# Side-chain swaps in a minibinder for an Aurantimicrobium carrier domain protein

The target is a carrier domain-containing protein from Aurantimicrobium, or possibly one domain of it: MSTMFEETFIAHALRDYLRPIAGESEVKWMDLSLSAGEPVDAICMGLGIAEHFSVSLPPLFVEKIEAIEGLREIESQFIQEKLANLPTWWELAS

The starting design is a 66-residue minibinder: SVRDNISPAERAFYLLKYREGAEKTQRRLDALAADPARAGSPAGRRLRRKLESAYAGYLRRIRRLE

Predicted complex (target, then binder):
């Protein structure tokens, strides 16, 4: 079971991870949802940014995102689709 | 801004989420206004301004994506 604090932490960590790669203007789109108390919406937008810039995520980060509970089907489908479209972490490590 | 390259499906998803966010924010503003003691408090006034700012932000994003 995930909590609002856990989802909010994930969303902020994702924003911070993406900032040096995608730039401030891109990650700023996550800020509205975060300030409105909608961390799942922010995560979805962050994954869209990651896909656009072909950013891989560390496996532990992916695990935390996949463990989010209580998602609507449209949110779960969006998240799974975006995660599937990211490059795998170990492919970029070489 | 830099959302020019998103797919129609992704745009539709974000529009759905922003429209839902605006509606939720409006409900929170209505609930605050229905509680005069809370609404008149310093914390209530700060919350109202935050919610009004969020609502305006949602409307701007919706207009940009439509």
């Amino acid at each position: 079971m995930s909590t609002m604090f856990e989802e909010t932490f994930i969303a902020h960590a994702l924003r911070d991870y993406l900032r040096p790669i995608a730039g401030e203007s891109e990650v700023k789109w996550m800020d509205l949802s975060l300030s409105a108390g909608e961390p799942v919406d922010a995560i979805c937008m962050g994954l869209g940014i990651a896909e656009h810039f072909s950013v891989s995520l560390p496996p532990l980060f992916v695990e935390k995102i996949e463990a989010i509970e209580g998602l609507r089907e449209i949110e779960s489908q969006f998240i799974q689709e975006k995660l599937a479209n990211l490059p795998t972490w170990w492919e970029l490590a070489s | 801004s830099v959302r020019d390259n998103i797919s129609p499906a992704e745009r539709a998803f974000y529009l759905l989420k922003y429209r839902e966010g605006a509606e939720k924010t409006q409900r929170r503003l209505d609930a605050l206004a229905a509680d005069p003691a809370r609404a008149g408090s310093p914390a209530g006034r700060r919350l109202r301004r935050k919610l009004e700012s969020a609502y305006a932000g949602y409307l701007r994003r919706i207009r940009r994506l439509e």

The target's site is mostly helical. Its Trp29, Leu32, Met45 and Phe78 offer nonpolar surface, while its Glu38, Asp41, Arg72, Glu75 and Lys82 supply charges. The binder meets them with its opening loop and helices 1 and 3.

All structures and binding changes here are computed, and none has been checked by measurement. Each trial is compared with the template, meaning the best design so far.

## Leucine in place of Tyr14, isoleucine in place of Arg61

How do two aliphatic replacements fare? Predicted affinity decreases sharply. In the template, Tyr14 rests against the target's Met45 and Phe78, while Arg61 lies on target Trp29 and Leu32 and hydrogen-bonds to the former's backbone. The variant cannot be placed reliably, and either swap could be responsible.

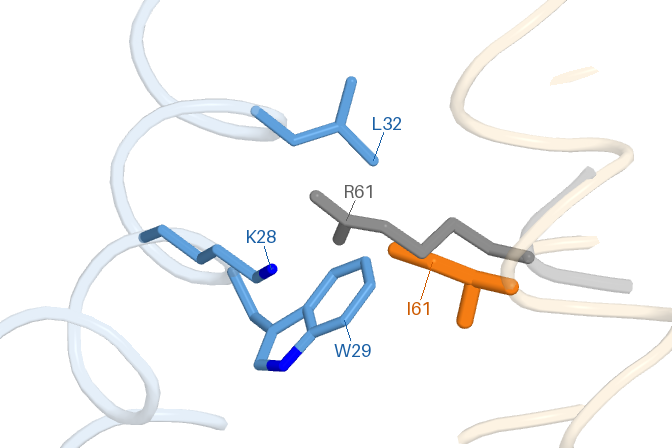
Isoleucine (orange) in place of Arg61 (gray), with target Lys28, Trp29 and Leu32 (blue). Each close-up shows one of several predicted models, with close polar atoms joined by dashes; a bond that most other predictions lack is treated as absent in the text.

## Glutamate in place of Arg60

What does reversing a charge on helix 3 do? Predicted affinity increases, and Glu60 joins the template. Neither side chain touches the target consistently in this comparison, so the contacts leave the gain unexplained.

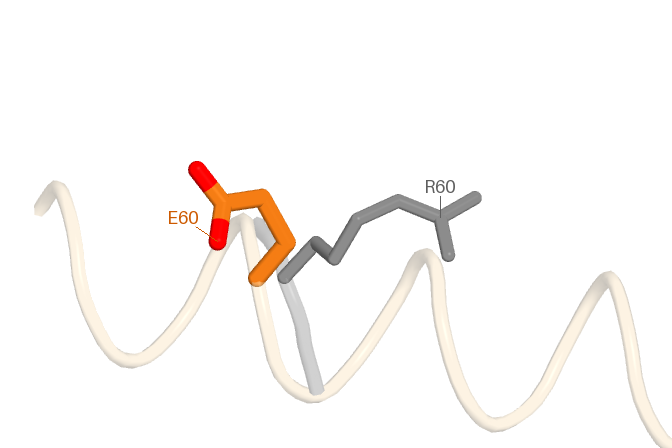
Glutamate in place of Arg60, with no target residue close enough to draw.

## Tyrosine in place of Val2, asparagine in place of Tyr58

What if the loop gains a ring and helix 3 loses one? The design is expected to be a much weaker binder. Val2 touches target Glu26, whereas Tyr2 also reaches target Met45, Gly48, Ile49 and His52. However, Asn58 gives up the target's Leu32 and Ala36, and Arg61 lets go of target Trp29.

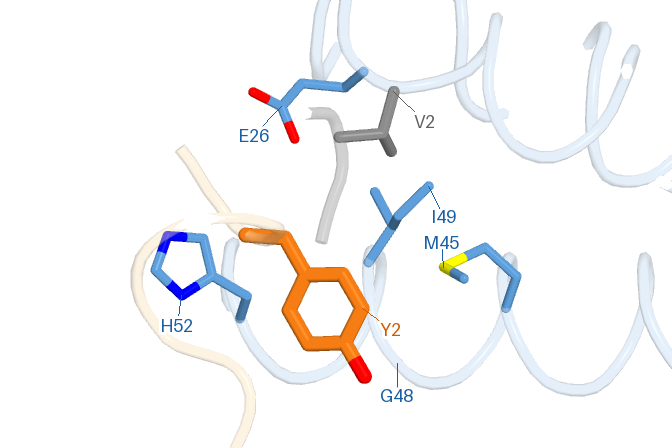
Tyrosine in place of Val2 near target Glu26, Met45 and His52, with the old binder overlaid on the new pose.

## Threonine in place of Tyr14, tryptophan in place of Tyr58

What happens when one tyrosine shrinks and another grows? The variant greatly underperforms in silico. The binder sits differently, and neither new residue keeps steady contact, leaving behind Tyr14's hold on target Met45 and Phe78 and Tyr58's on target Leu32 and Ala36.

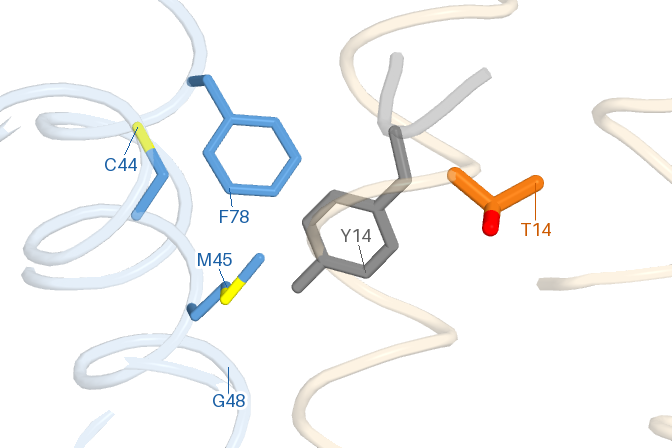
Threonine in place of Tyr14, with target Met45 and Phe78.

## Arginine in place of Lys17, glutamine in place of Tyr58

How does a pair that preserves charge do? Predicted affinity decreases steeply, and no dependable binding arrangement emerges. Lys17 on helix 1 forms salt bridges with the target's Asp41 and Glu75, close to target Arg72. Arginine's broader tip may fit poorly there, though this trial does not isolate it.

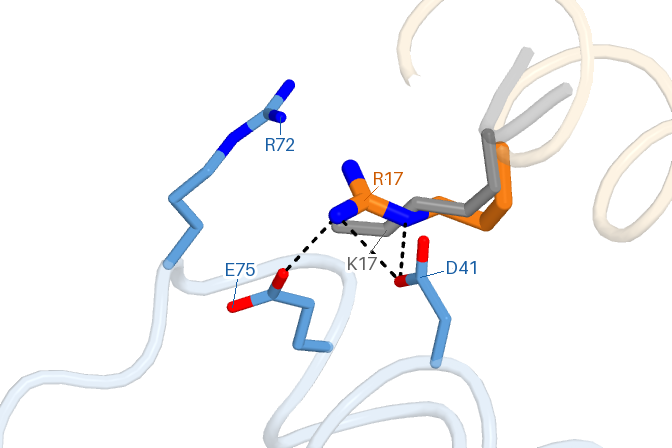
Arginine in place of Lys17, with target Asp41, Arg72 and Glu75.

## Leucine in place of Arg3, arginine in place of Phe13

What if a positive charge moves from the loop to helix 1? A far weaker binder is expected, with its placement uncertain. Arg3 only grazes the target, but Phe13 nestles among target Cys44, Ile74, Glu75 and Phe78. Putting a charge in that largely nonpolar patch is the likelier problem.

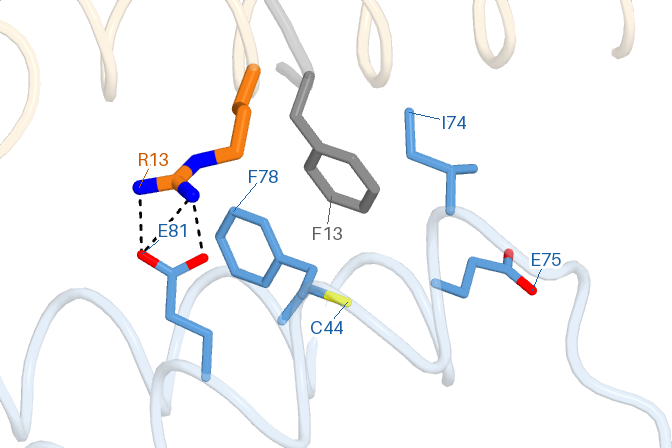
Arginine in place of Phe13, with target Cys44, Ile74 and Phe78.

## Isoleucine in place of Phe13, histidine in place of Lys50

And if position 13 changes but stays nonpolar? Predicted affinity again decreases greatly, with no reliable structure for the complex. Isoleucine may not cover what the flat ring does. Lys50 also hydrogen-bonds to the backbone of target Ser35, so its loss could contribute.

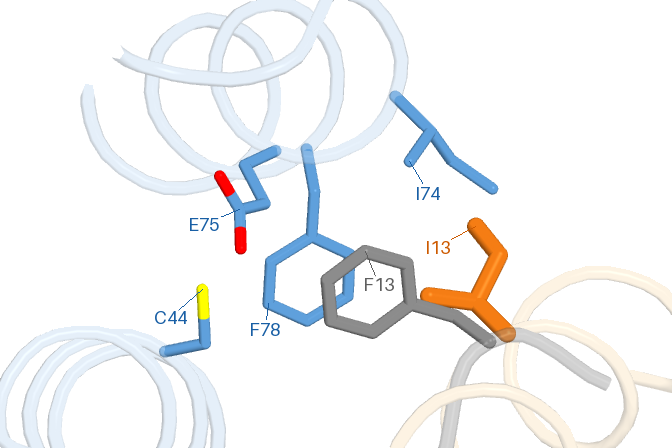
Isoleucine in place of Phe13, with target Cys44, Ile74 and Phe78.

## Phenylalanine in place of Tyr18, isoleucine in place of Ala54

What comes of making both contacting helices greasier? The design outperforms the template in silico, and both swaps are kept. Tyr18 only brushes target Trp29 and Met45, as Ala54 does target Leu32 and Ala36. Their replacements settle against those same residues, suggesting a closer nonpolar fit, though the credit cannot be divided.

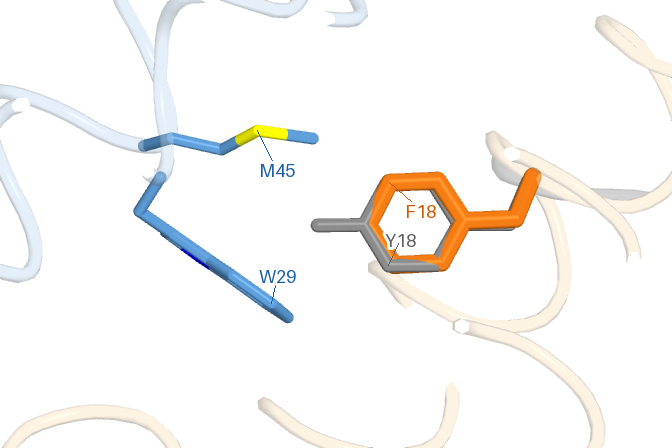
Phenylalanine in place of Tyr18, with target Trp29 and Met45.

## Glutamate in place of Lys17, phenylalanine in place of Arg61

What if two basic residues become an acid and a ring? Predicted affinity decreases sharply. The binder shifts, with Glu17 pairing with target Lys82 and Phe61 meeting target Glu73, Ile74 and Gln77 instead of Trp29 and Leu32. In the old arrangement, target Asp41 and Glu75 would probably repel Glu17.

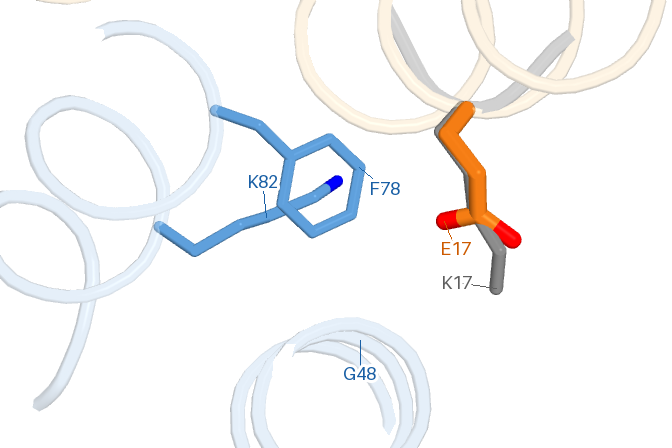
Glutamate in place of Lys17 near target Phe78 and Lys82, with the old binder overlaid on the new pose.

## Serine in place of Asn5

Does a smaller polar residue in the loop matter? Predicted affinity is about the same, so Asn5 stays. Both side chains merely skim the target's His52.

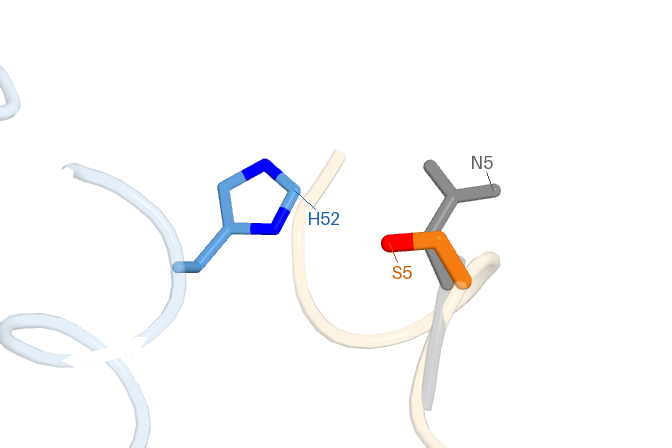
Serine in place of Asn5, with target His52.

## Histidine in place of Lys24, tryptophan in place of Tyr58

How do two nitrogen-containing rings fare? The variant underperforms badly in silico. Trp58 keeps tyrosine's partners and adds target Glu38 and Asp41. Yet position 24 trades its salt bridge with target Glu38 for a hydrogen bond, and Lys17 loses its bridge to target Asp41. The lost charge pairs may outweigh the added surface.

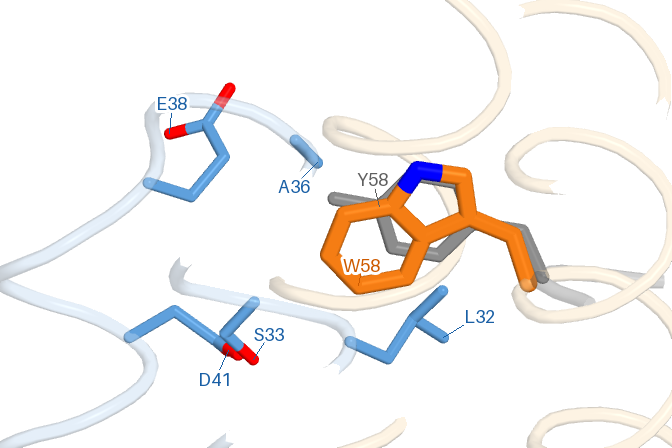
Tryptophan in place of Tyr58, with target Leu32, Ala36, Glu38 and Asp41.

## Arginine in place of Glu10, alanine in place of Arg61

What if helix 1 gains an arginine and helix 3 sheds one? The result is expected to be a weaker binder. Position 10 leaves the target's Phe78 and Lys82 for a salt bridge with target Glu26. Ala61 loses arginine's hydrogen bond and hardly reaches target Trp29 or Leu32.

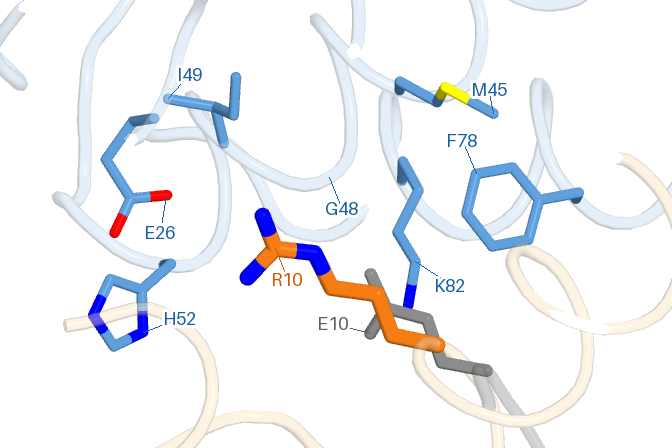
Arginine in place of Glu10, with target Glu26, Phe78 and Lys82.

## Phenylalanine in place of Arg3, alanine in place of Arg61

How does the same alanine do alongside an aromatic loop residue? Predicted affinity increases, and both swaps enter the template. Arg3 contacts target Trp29, while Phe3 spans target Trp29 and Met45. Ala61 also touches that tryptophan. Nonpolar cover here plausibly makes up for Arg61's lost hydrogen bond, but neither swap is tested alone.

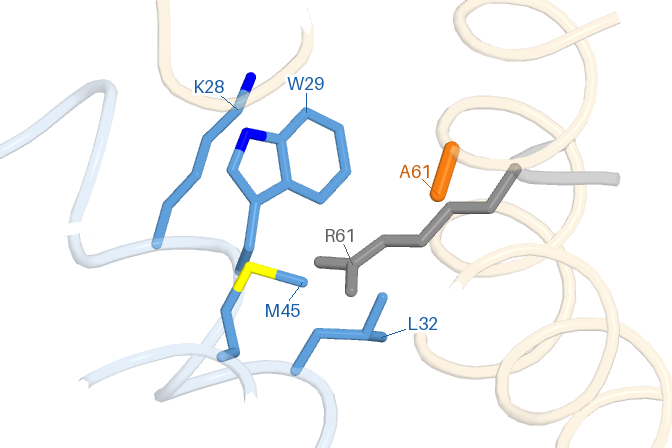
Alanine in place of Arg61, with target Trp29, Leu32 and Met45.

## Alanine in place of Glu23, glutamine in place of Arg64

What does removing two opposite charges do? The variant roughly ties in silico and is not adopted. Position 23 has no lasting target contact either way. Gln64 leans on target Trp29 as arginine does, suggesting that this contact needs no charge.

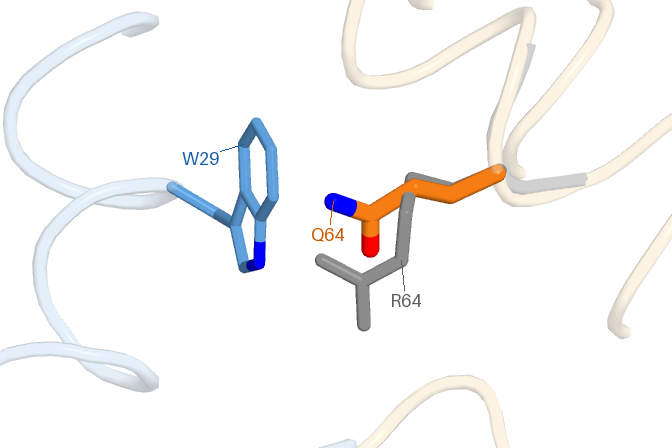
Glutamine in place of Arg64, with target Trp29.

## Asparagine in place of Phe18, glutamine in place of Tyr58

What if two rings become amides? Predicted affinity hardly moves, and the template stands. Asn18 loses target Met45 and Gln58 only skims target Leu32 and Ala36, while Ile54 picks up that leucine, perhaps compensating. Tyr58 thus looks dispensable here, a caution against blaming it alone for earlier losses.

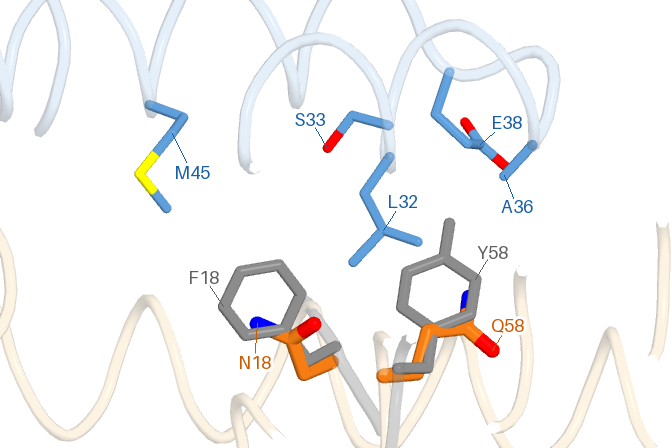
Glutamine in place of Tyr58 and asparagine in place of Phe18, with target Leu32, Ala36 and Met45.

## Alanine in place of Val2, lysine in place of Leu16

What follows from trimming the loop side chain and adding charge to helix 1? A comparable binder is expected, and neither swap is kept. Ala2 preserves the backbone hydrogen bond to target Glu26 and the contact with target Ile49. Lys16 meets target Ile74 more closely than leucine does, but nears the like-charged target Arg72.

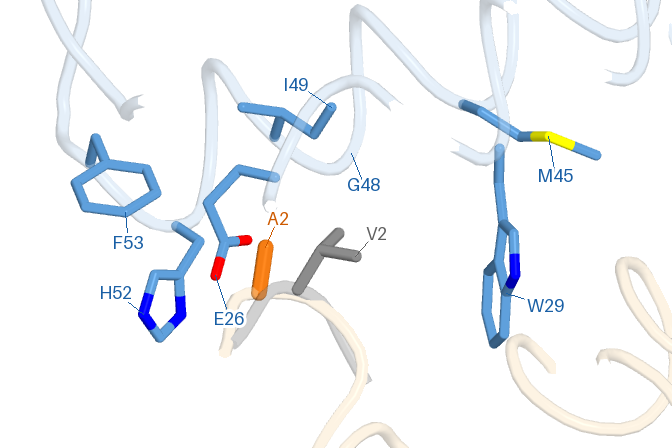
Alanine in place of Val2, with target Glu26, Ile49 and His52.

## Aspartate in place of Glu10

Does the length of this acid matter? Predicted affinity is essentially unchanged, and Glu10 remains. Aspartate loses contact with target Phe78 and approaches target Glu81, but retains the salt bridge to target Lys82, which may be what counts.

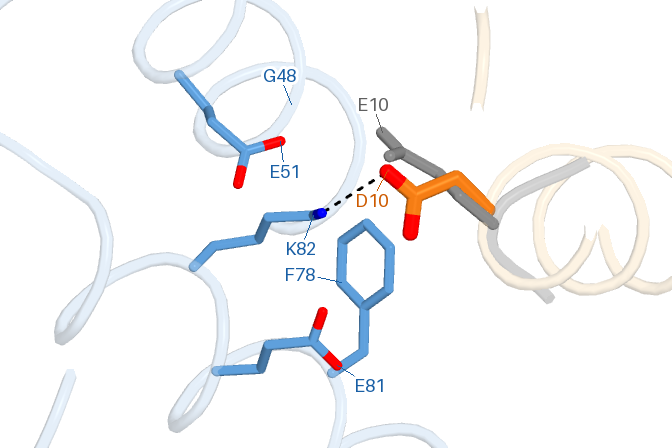
Aspartate in place of Glu10, with target Phe78, Glu81 and Lys82.

## Histidine in place of Ile54

How does a polar ring do at this helix 3 position? It performs about equally in silico, so Ile54 stays. Histidine covers the same target residues, Ser35 and Ala36, and its added hydrogen bond to the serine brings no evident benefit.

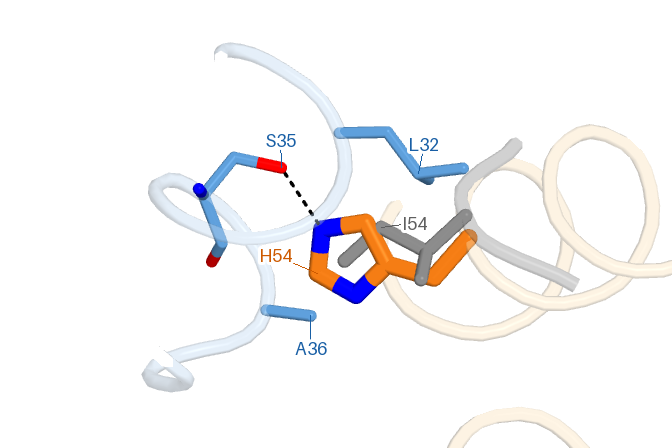
Histidine in place of Ile54, with target Leu32, Ser35 and Ala36.

## Asparagine in place of Phe18, leucine in place of Lys50

What if helix 1 becomes more polar and helix 3 less? Predicted affinity stays about level, leaving the template as it is. Asn18 again gives up target Met45 at little apparent cost. Lys50 only grazes target Ser35 in this template, and leucine finds no steady partner.

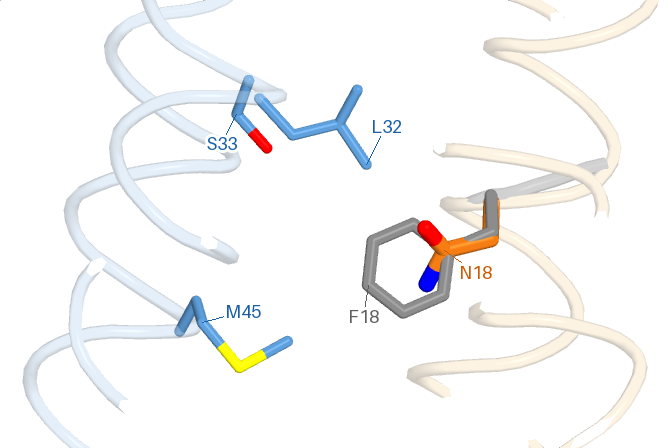
Asparagine in place of Phe18, with target Leu32, Ser33 and Met45.

## What this target wants from a binder

The best design carries Phe3, Phe18, Ile54, Glu60 and Ala61, and is expected to be a much stronger binder than the start: SVFDNISPAERAFYLLKFREGAEKTQRRLDALAADPARAGSPAGRRLRRKLESIYAGYLEAIRRLE

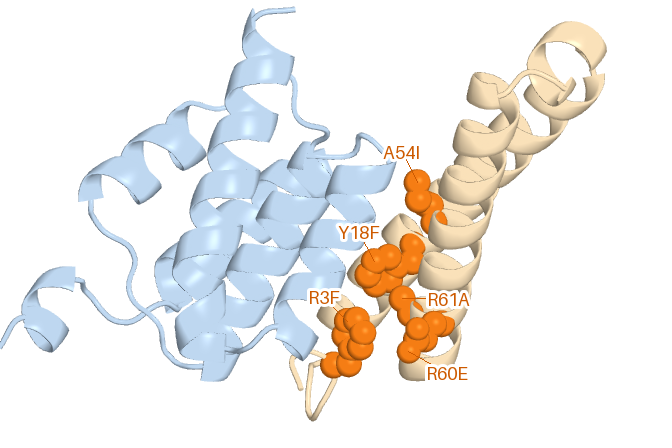
The final complex, with the target pale blue, the binder pale orange and side chains that differ from the start as orange spheres.

Along helix 1 of this confidently modelled interface, the predictions favor aromatic rings at 13 and 14 against the patch around target Phe78. They also favor lysine at 17 for target Asp41 and Glu75, lysine at 24 for target Glu38, and either acid at 10 for target Lys82. Most of this evidence comes from paired swaps.

Around target Trp29 and Met45, they favor phenylalanine at 3 together with alanine at 61. Glutamate is preferred to arginine at 60, where it pairs with target Lys28 in the final model. Phe18 and Ile54 help as a pair, although positions 18, 54 and 58 all accept polar replacements in the final template.

The changes to avoid, as far as the predictions go, are removing the rings at 13 and 14 and disturbing helix 1's charge pairs. Extra bulk is no guarantee either, since variants with tyrosine at 2 or tryptophan at 58 underperform in silico even when those rings touch more of the target.